A binder for this site must satisfy the backbone hydrogen bonds of a strand edge, cover the hydrophobic side chains beside it, and accommodate the charged groups along the rim. The target is a segment of a bacterial alpha-galactosidase/6-phospho-beta-glucosidase from glycosyl hydrolase family 4.

Target sequence: MTKFSVVVAGGGSTFTPGIVLMLLVNQDRFPLRALKFYDNDGARQEVIAEACKVILKEKAPDIAFSYTTDPEVAFSDVDFVMAHIRVGKYPMRETG

Starting minibinder, 63 residues: SKEEEAEIRRISEEGRARIERLSGSIHVEPAPGKIHSVEAVRAFFDIIIEFLEFEKEKEKAAQ

Computed backbone of the complex, before any changes:
């Protein structure tokens, strides 16, 4: 079964935990191998990301979870991009 | 196939517009340079749309 990698840009958004939970309950139609958060505000992202890390370790420990403030790391080897524009604009490029 | 590519484009364009309308701030796209299936693209967009619609219904019920 093909599993997907998703990056959530603006991962310091309060929407992010709800989105993570929604993805977790829908793995039958959209299986995940990796979930990454990207935000240029590392302090705000850390609070949200650490909460999501606990959820993911408990409910889906096989999903590789990470977060970063480095866009080169964030956008490498991802299949889908979700960005929350209000929190911050992600630097997305055509090249991988 | 060309049919699959066209369907992916249709789903992405319609889904992106609907997500923006529902959220005002969220942008979703399949990563460029990756090969996607119609099923995967549809599922991802549907999941996000369902989340946003659910959030709107919760907001109404709380009023």
């Amino acid at each position: 079964m093909t599993k997907f990698s998703v990056v959530v840009a603006g991962g310091g958004s309060t929407f992010t935990p709800g989105i993570v939970l929604m993805l977790l309950v829908n793995q039958d139609r959209f299986p995940l191998r990796a979930l990454k958060f990207y935000d240029n505000d590392g302090a705000r992202q850390e609070v949200i990301a650490e909460a999501c890390k606990v959820i993911l370790k408990e409910k889906a420990p096989d999903i590789a979870f990470s977060y970063t403030t480095d866009p080169e790391v964030a956008f490498s080897d991802v299949d889908f991009v979700m960005a929350h524009i209000r929190v911050g604009k992600y630097p997305m490029r055509e090249t991988g | 196939s060309k049919e699959e590519e066209a369907e992916i484009r249709r789903i992405s364009e319609e889904g992106r517009a609907r997500i923006e309308r529902l959220s005002g701030s969220i942008h979703v796209e399949p990563a460029p340079g990756k090969i996607h299936s119609v099923e995967a693209v549809r599922a991802f967009f549907d999941i996000i749309i369902e989340f946003l619609e659910f959030e709107k219904e919760k907001e109404k019920a709380a009023q």

All structures and binding effects here are model predictions, not experimental findings. The binder pairs its strand with target V81 and A83 and lays its second helix across the neighbouring surface. Each round makes changes to the parent sequence, meaning the best design so far.

Q: Do A31E and F44M weaken the interaction between binder and target?

A: Yes, the predicted interaction weakens. On the second helix, binder F44 rests against target V6, L23, F30 and F80; methionine gives up V6 and reaches M82. In the loop after the strand, binder E31 keeps alanine's contacts but puts an acid beside target D79, whose salt bridge to binder K34 disappears. Either charge repulsion or altered packing could be responsible. The starting design remains the parent sequence.

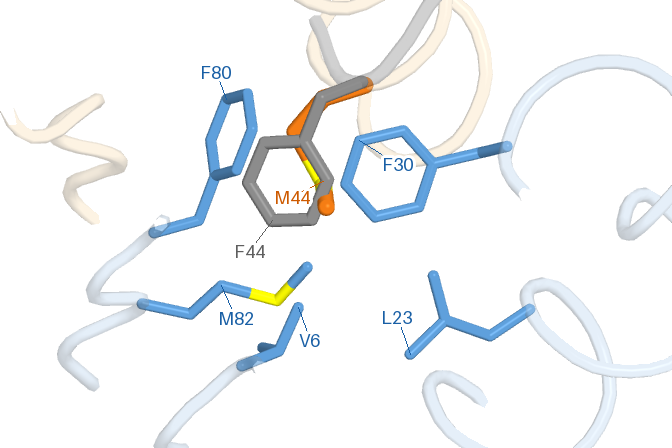
F44M beside target V6, L23, F30, F80 and M82, with the old side chain gray, the new one orange and target residues blue. Dashes in these pictures mark polar contacts in a single prediction; the text counts only contacts that most of the models share.

Q: Would the E29F, F44Q variant bind better or worse than the parent sequence?

A: Worse, by prediction. Binder F29 keeps the strand's backbone hydrogen bond to target V81 and adds packing there. Binder Q44 trades target V6 and L23 for M82 and brings a polar amide into hydrophobic surroundings, which may outweigh any gain on the strand. Neither change is kept.

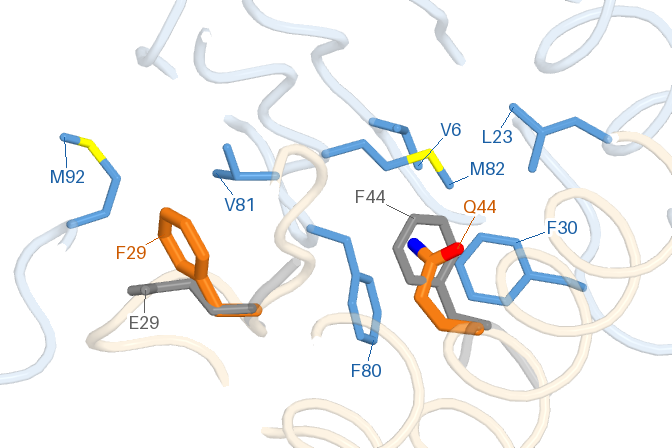
F44Q and E29F with target V6, L23, F30, F80, V81 and M82.

Q: How would H27M, K34R, F44Q and E50D change the binder's engagement with the target?

A: They weaken modelled engagement and are dropped. Binder M27 holds the backbone bond to target A83 but loses I85. Binder R34 and D50 preserve their salt bridges, and the arginine adds packing. Binder Q44 repacks as in the previous round, making it a plausible common cause, though it is never tested alone.

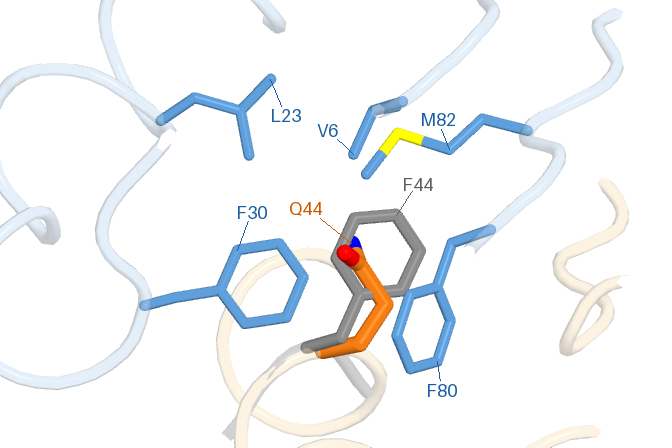
F44Q among target V6, L23, F30, F80 and M82.

Q: What verdict would you give A31M with I47F?

A: Strongly unfavourable; predicted binding falls sharply. Binder M31 extends its contacts to target F80 and V81, while binder H36 loses its hold on target D79 and F80. On the second helix, binder F47 exchanges target R29 for L23. Both side chains grow, so crowding is a reasonable inference. The parent sequence stands.

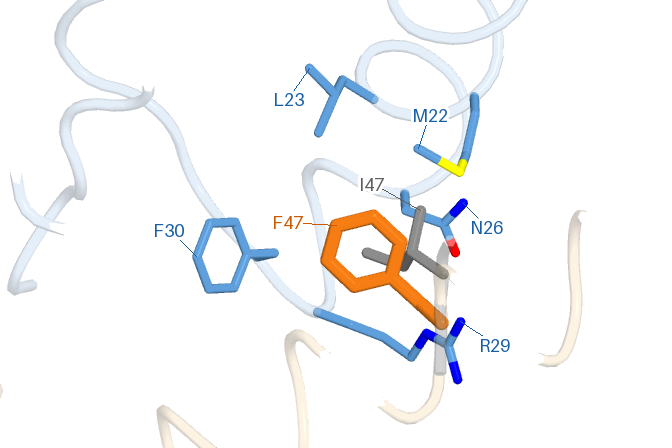
I47F beside target M22, L23, N26, R29 and F30.

Q: Do S23F and F51E impair binding to the target?

A: No, they improve predicted binding. Binder S23, in the loop before the strand, has no steady partner, whereas phenylalanine there meets target F15. Binder E51 gives up that same ring but still lies against target G18, I19 and M22, presumably through its methylene groups. Binder I48 also gains target I19, and binder E50 gains target M22. The loop may be taking over aromatic packing from the helix. Both changes enter the parent sequence.

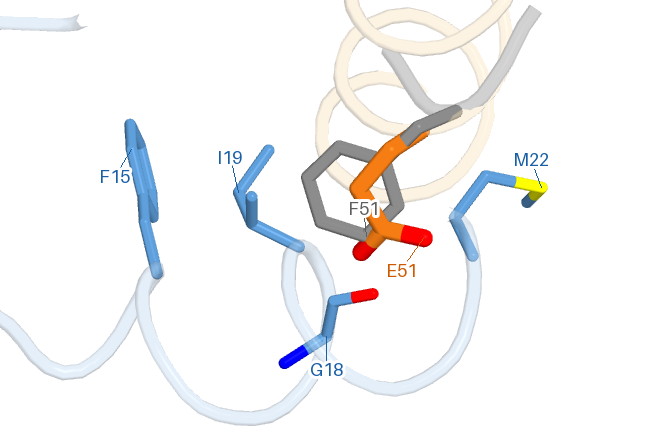
F51E with target F15, G18, I19 and M22.

Q: Do K34E and F44H leave binding unchanged?

A: No, predicted binding drops steeply, and the pair is discarded. No reliable bound arrangement emerges, so only the old contacts offer clues. Binder K34 forms salt bridges with target D77 and D79, which glutamate would be expected to repel. Histidine would also put a more polar ring into the hydrophobic site of binder F44.

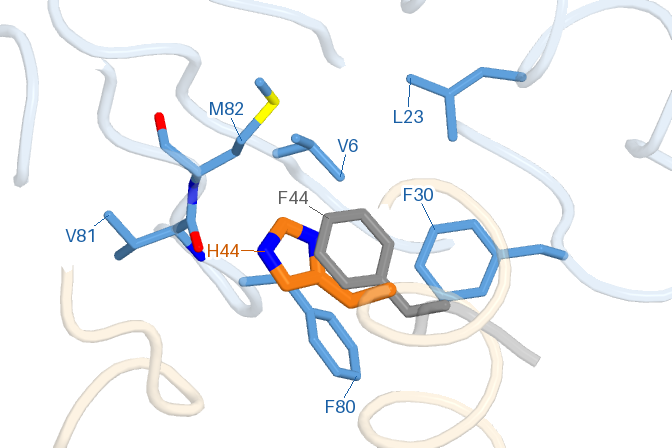
F44H laid onto the parent's pose, with target V6, L23, F30, F80, V81 and M82.

Q: Do E20T, G24P, H27R and K34R weaken the interaction?

A: No, the modelled interaction tightens, and all four are carried forward. Binder R34 retains the salt bridges to target D77 and D79 and spreads its packing to V78 and D79, despite the nearby positive charge of target R33. Binder R27 keeps the backbone bond to target A83. Binder positions 20 and 24 make no steady contact before or after, although proline may stiffen the loop. The credit belongs to the group, since no change is isolated here.

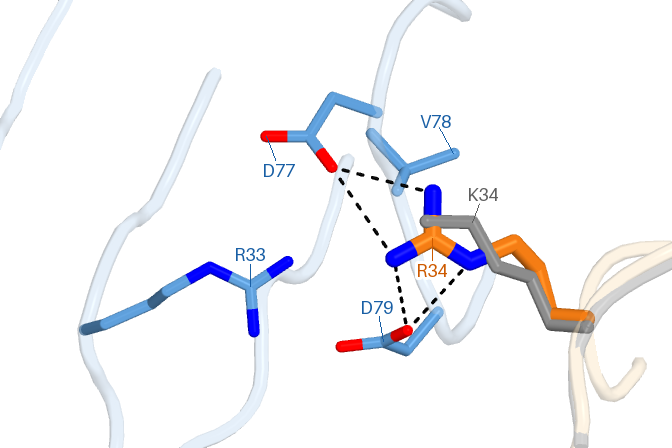
K34R beside target R33, D77, V78 and D79.

Q: Would the H36K, V41I variant bind better or worse than the parent sequence?

A: Much worse, in the prediction. Binder H36 hydrogen-bonds to the backbone of target D79 and leans on F80; lysine does neither. Binder I41 still touches target F80, with more bulk. Loss of the loop contact, crowding from the helix, or both could explain the fall. Neither change stays.

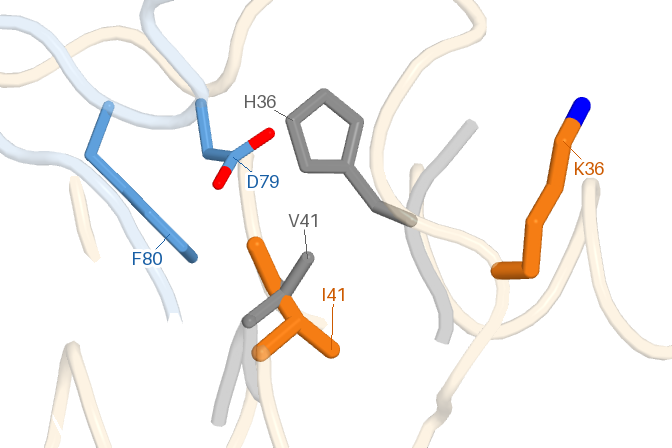
H36K and V41I with target D79 and F80.

Q: How would I26F and I48T change engagement with the target?

A: They greatly weaken predicted engagement and are set aside. On the strand, binder F26 adds target I19 and A83 to its existing partners. Binder T48 leaves target I19 and only grazes M22 and M82, while binder F44 loses target V6 and L23. The larger ring may disturb the helix just as threonine removes hydrophobic surface from it.

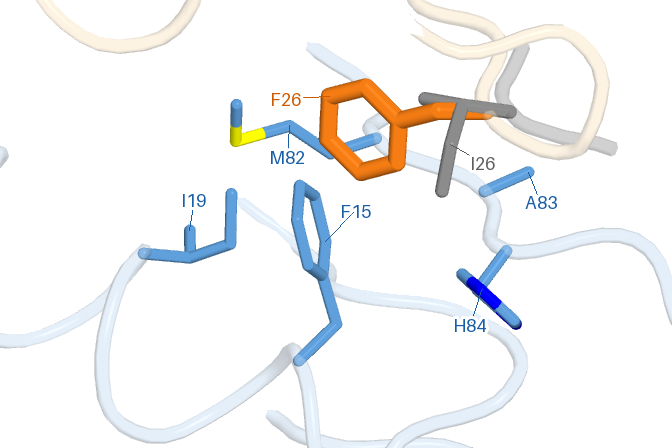
I26F among target F15, I19, M82, A83 and H84.

Q: What is your verdict on F23G, P30V, F44Y and I47V together?

A: Very unfavourable; computed binding goes far down, and the binder cannot be placed with confidence. Judging from the parent sequence, which is retained, glycine removes the ring that meets target F15, and binder V47 offers less surface to target M22, L23, N26 and F30. Tyrosine adds a hydroxyl to a hydrophobic site, while P30V alters a contact with target F80. Their separate costs are unknown.

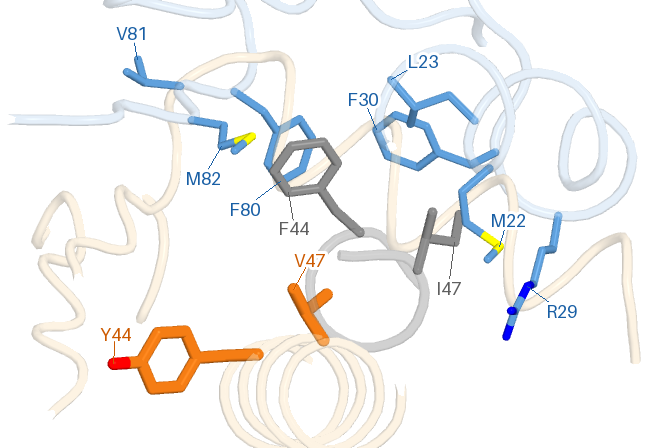
F44Y and I47V laid onto the parent's pose, near target M22, L23, R29, F30 and F80.

Q: Do R27I, R34Y, I48D and E50F impair binding?

A: Yes, predicted binding is severely impaired, and none is kept. With no trustworthy complex to inspect, the explanation rests on chemistry. Tyrosine cannot replace the salt bridges from binder R34 to target D77 and D79, nor phenylalanine the one from binder E50 to target R29. Aspartate also puts a charge where binder I48 meets target I19.

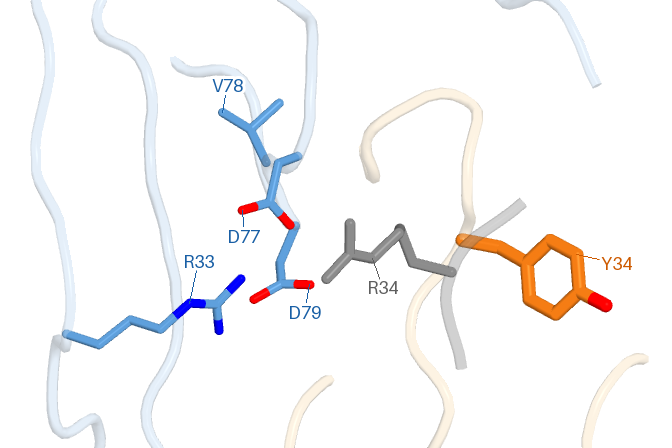
R34Y with target R33, D77, V78 and D79.

Q: Do P30V and A43Q leave binding unchanged?

A: Yes, predicted binding is about the same. Binder V30 touches target F80 as proline does, and binder Q43 adds a hydrogen bond to target R29 while preserving its packing. Binder H36 loses target D79 and F80, but binder I35 picks up target F4 and D79. Gains and losses may cancel, and the H36 contacts appear dispensable in this setting. The parent sequence is not replaced.

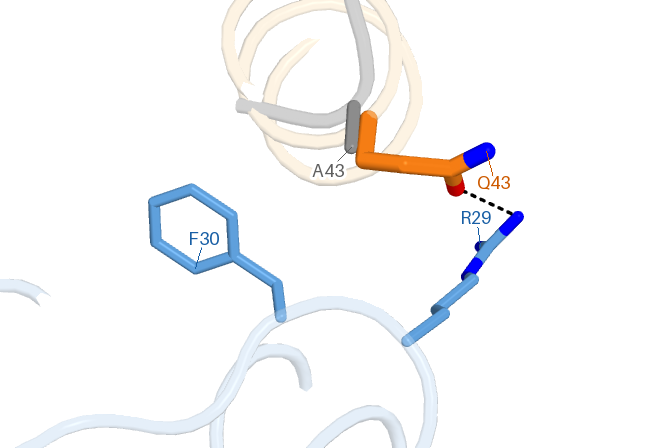
A43Q beside target R29 and F30.

Q: Do V28L and V41W weaken the interaction?

A: Yes, the computed interaction is far weaker. Binder L28 still meets target M82 and binder W41 still meets target F80, so the added bulk finds no new partner. Meanwhile binder P30 loses target F80 and binder F44 loses target L23, suggesting that the larger side chains displace their neighbours. Both changes are dropped.

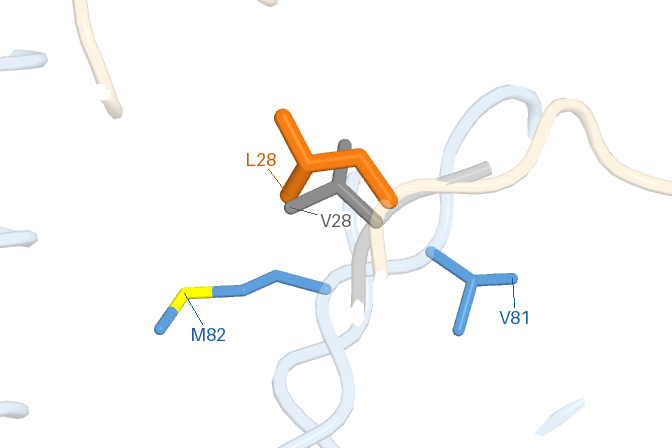
V28L with target V81 and M82.

Q: Would the R34Q, F44P, I47Y, E51A variant bind better or worse than the parent sequence?

A: Far worse, as modelled, so it is discarded. The binder shifts on the target: its Q34 has no salt bridges, its P44 and Y47 turn up beside target F4, and its A51 leaves target G18, I19 and M22 for N26. Binder F23 also loses target F15. Proline may distort the helix, and tyrosine may be too large for position 47.

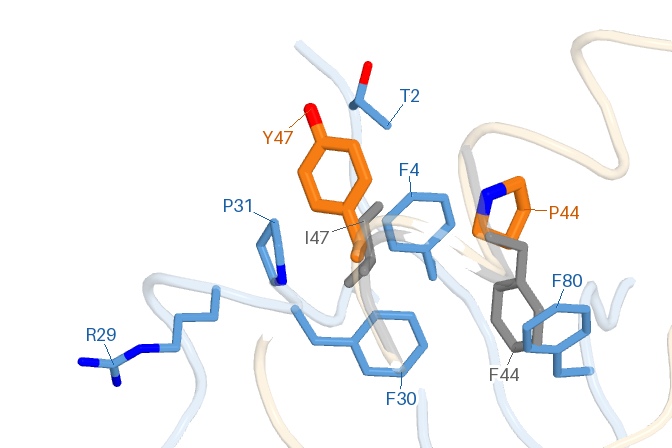
I47Y and F44P, with the old binder laid onto the new pose, near target F4, R29, F30, P31 and F80.

Q: How would T20D, E29Q, E55A and K60R change engagement?

A: They leave predicted engagement essentially unchanged. Binder positions 20 and 60 have no steady target partner in either form. Binder Q29 keeps the bond to target V81, which runs through the backbone. Binder A55 only brushes target F15, where glutamate packs against it, apparently at little cost. The parent sequence stays.

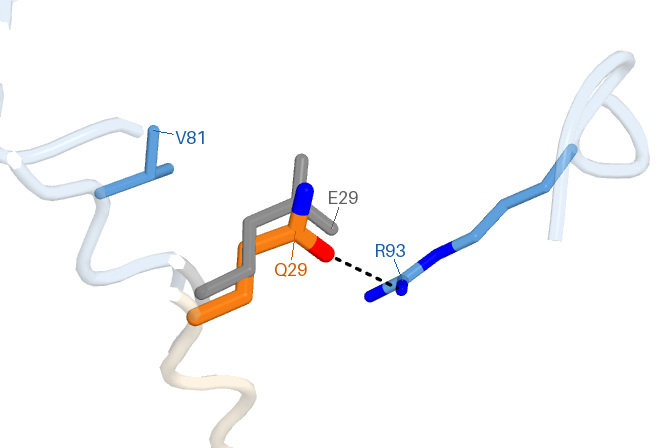
E29Q with target V81 and R93.

Q: What verdict would you give E29D with A40V?

A: Unfavourable; predicted binding goes down, and neither is adopted. Binder D29 retains the backbone bond to target V81, and binder V40 reaches target F30 and F80 as well as F4, though binder A43 loses target F30. These contacts do not clearly explain the result. Aspartate's poor fit to strands and valine's to helices may contribute.

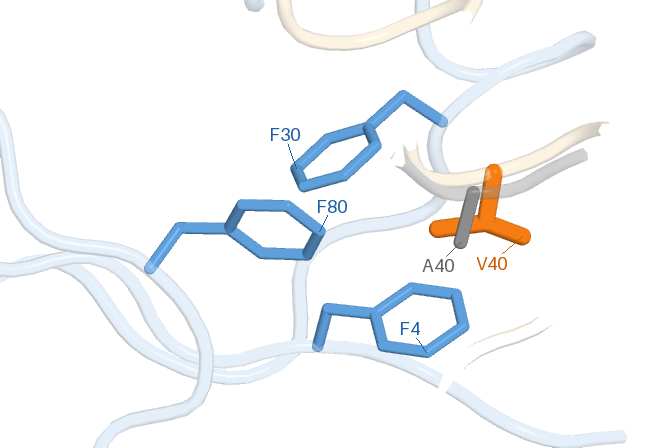
A40V beside target F4, F30 and F80.

Q: Do P24A and E51D impair binding?

A: Yes, heavily, according to the prediction. Binder D51, one methylene shorter than glutamate, keeps target M22 but loses G18 and I19. Binder A24 makes only glancing contact with target V87 and lacks proline's rigidity. Shorter reach and a looser loop are both plausible causes. The parent sequence is retained.

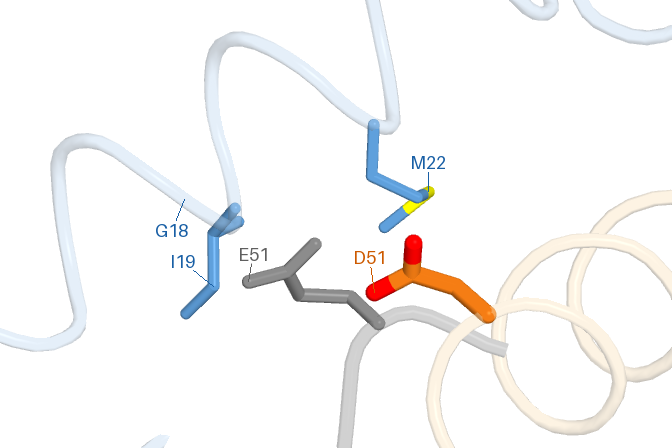
E51D with target G18, I19 and M22.

Q: Do P30T and F44I leave binding unchanged?

A: Yes, modelled binding is roughly level, and the parent sequence stays. Binder T30 keeps target F80. Binder I44 holds target F30 and F80 but loses V6 and L23, while binder V28 gains target F80 and binder I35 gains target F4. Neither an aromatic ring nor the lost contacts seem essential here, so the earlier losses involving position 44 may reflect polarity, shape or the accompanying changes.

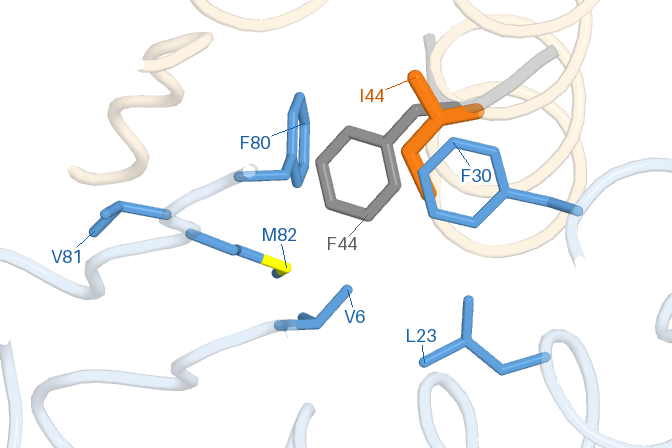
F44I among target V6, L23, F30, F80, V81 and M82.

Q: Do V28L and R34K weaken the interaction?

A: Yes, it is predicted to weaken. Binder K34 keeps both salt bridges but loses arginine's packing against target V78 and D79. Binder L28 stays on target M82, and binder F44 loses target L23, as in the other round containing V28L. This fits a preference for arginine at 34, valine at 28, or both. Neither change is kept.

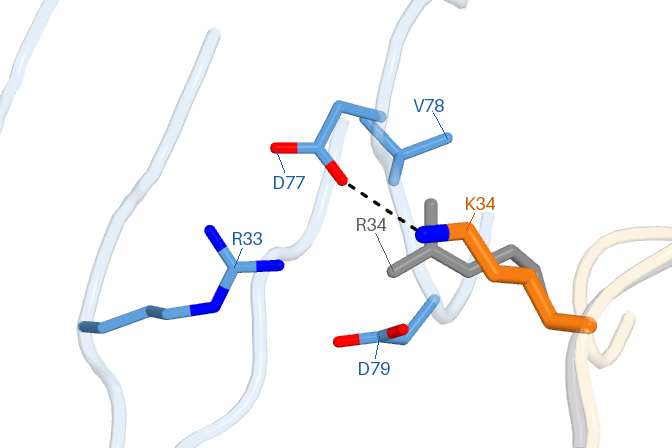
R34K beside target R33, D77, V78 and D79.

The best design combines S23F and F51E with E20T, G24P, H27R and K34R. It is predicted to bind far better than the start, and its interface is modelled with confidence.

Final sequence: SKEEEAEIRRISEEGRARITRLFPSIRVEPAPGRIHSVEAVRAFFDIIIEELEFEKEKEKAAQ

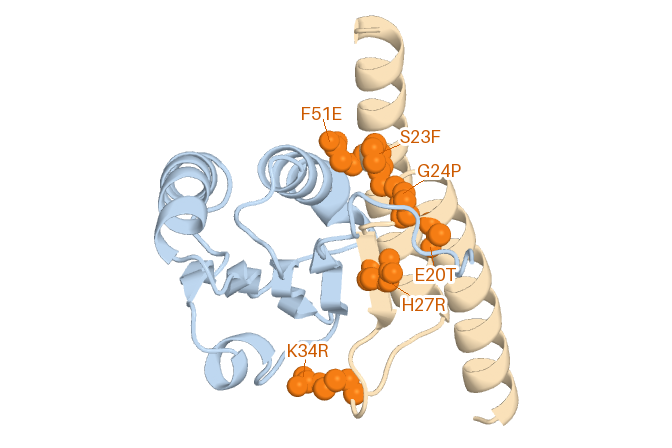
The whole final complex, with the target pale blue, the binder pale orange and side chains that differ from the start as orange spheres.

The predictions favour a binder whose positions 25, 27, 29 and 31 pair through the backbone with target I85, A83, V81 and D79, while its I26 and V28 cover target M82. Before the strand, they favour phenylalanine at 23 against target F15, followed by proline. After it, they favour arginine at 34, which offers both charge and packing to target D77 and D79.

On the second helix, the preferred pattern is phenylalanine at 44 against target F30 and F80, with isoleucine tolerated alongside P30T, and isoleucines at 47 and 48 against the target's helix. An acid at binder position 50 pairs with target R29, and glutamate at 51 is long enough to reach target G18 and I19.

Because the changes come in groups, the warnings are inferences. The predictions disfavour polar residues at binder positions 44 and 48, proline at 44, loss of the positive charge at 34, shortening at 51, and extra bulk at 26, 28, 31, 40, 41 or 47.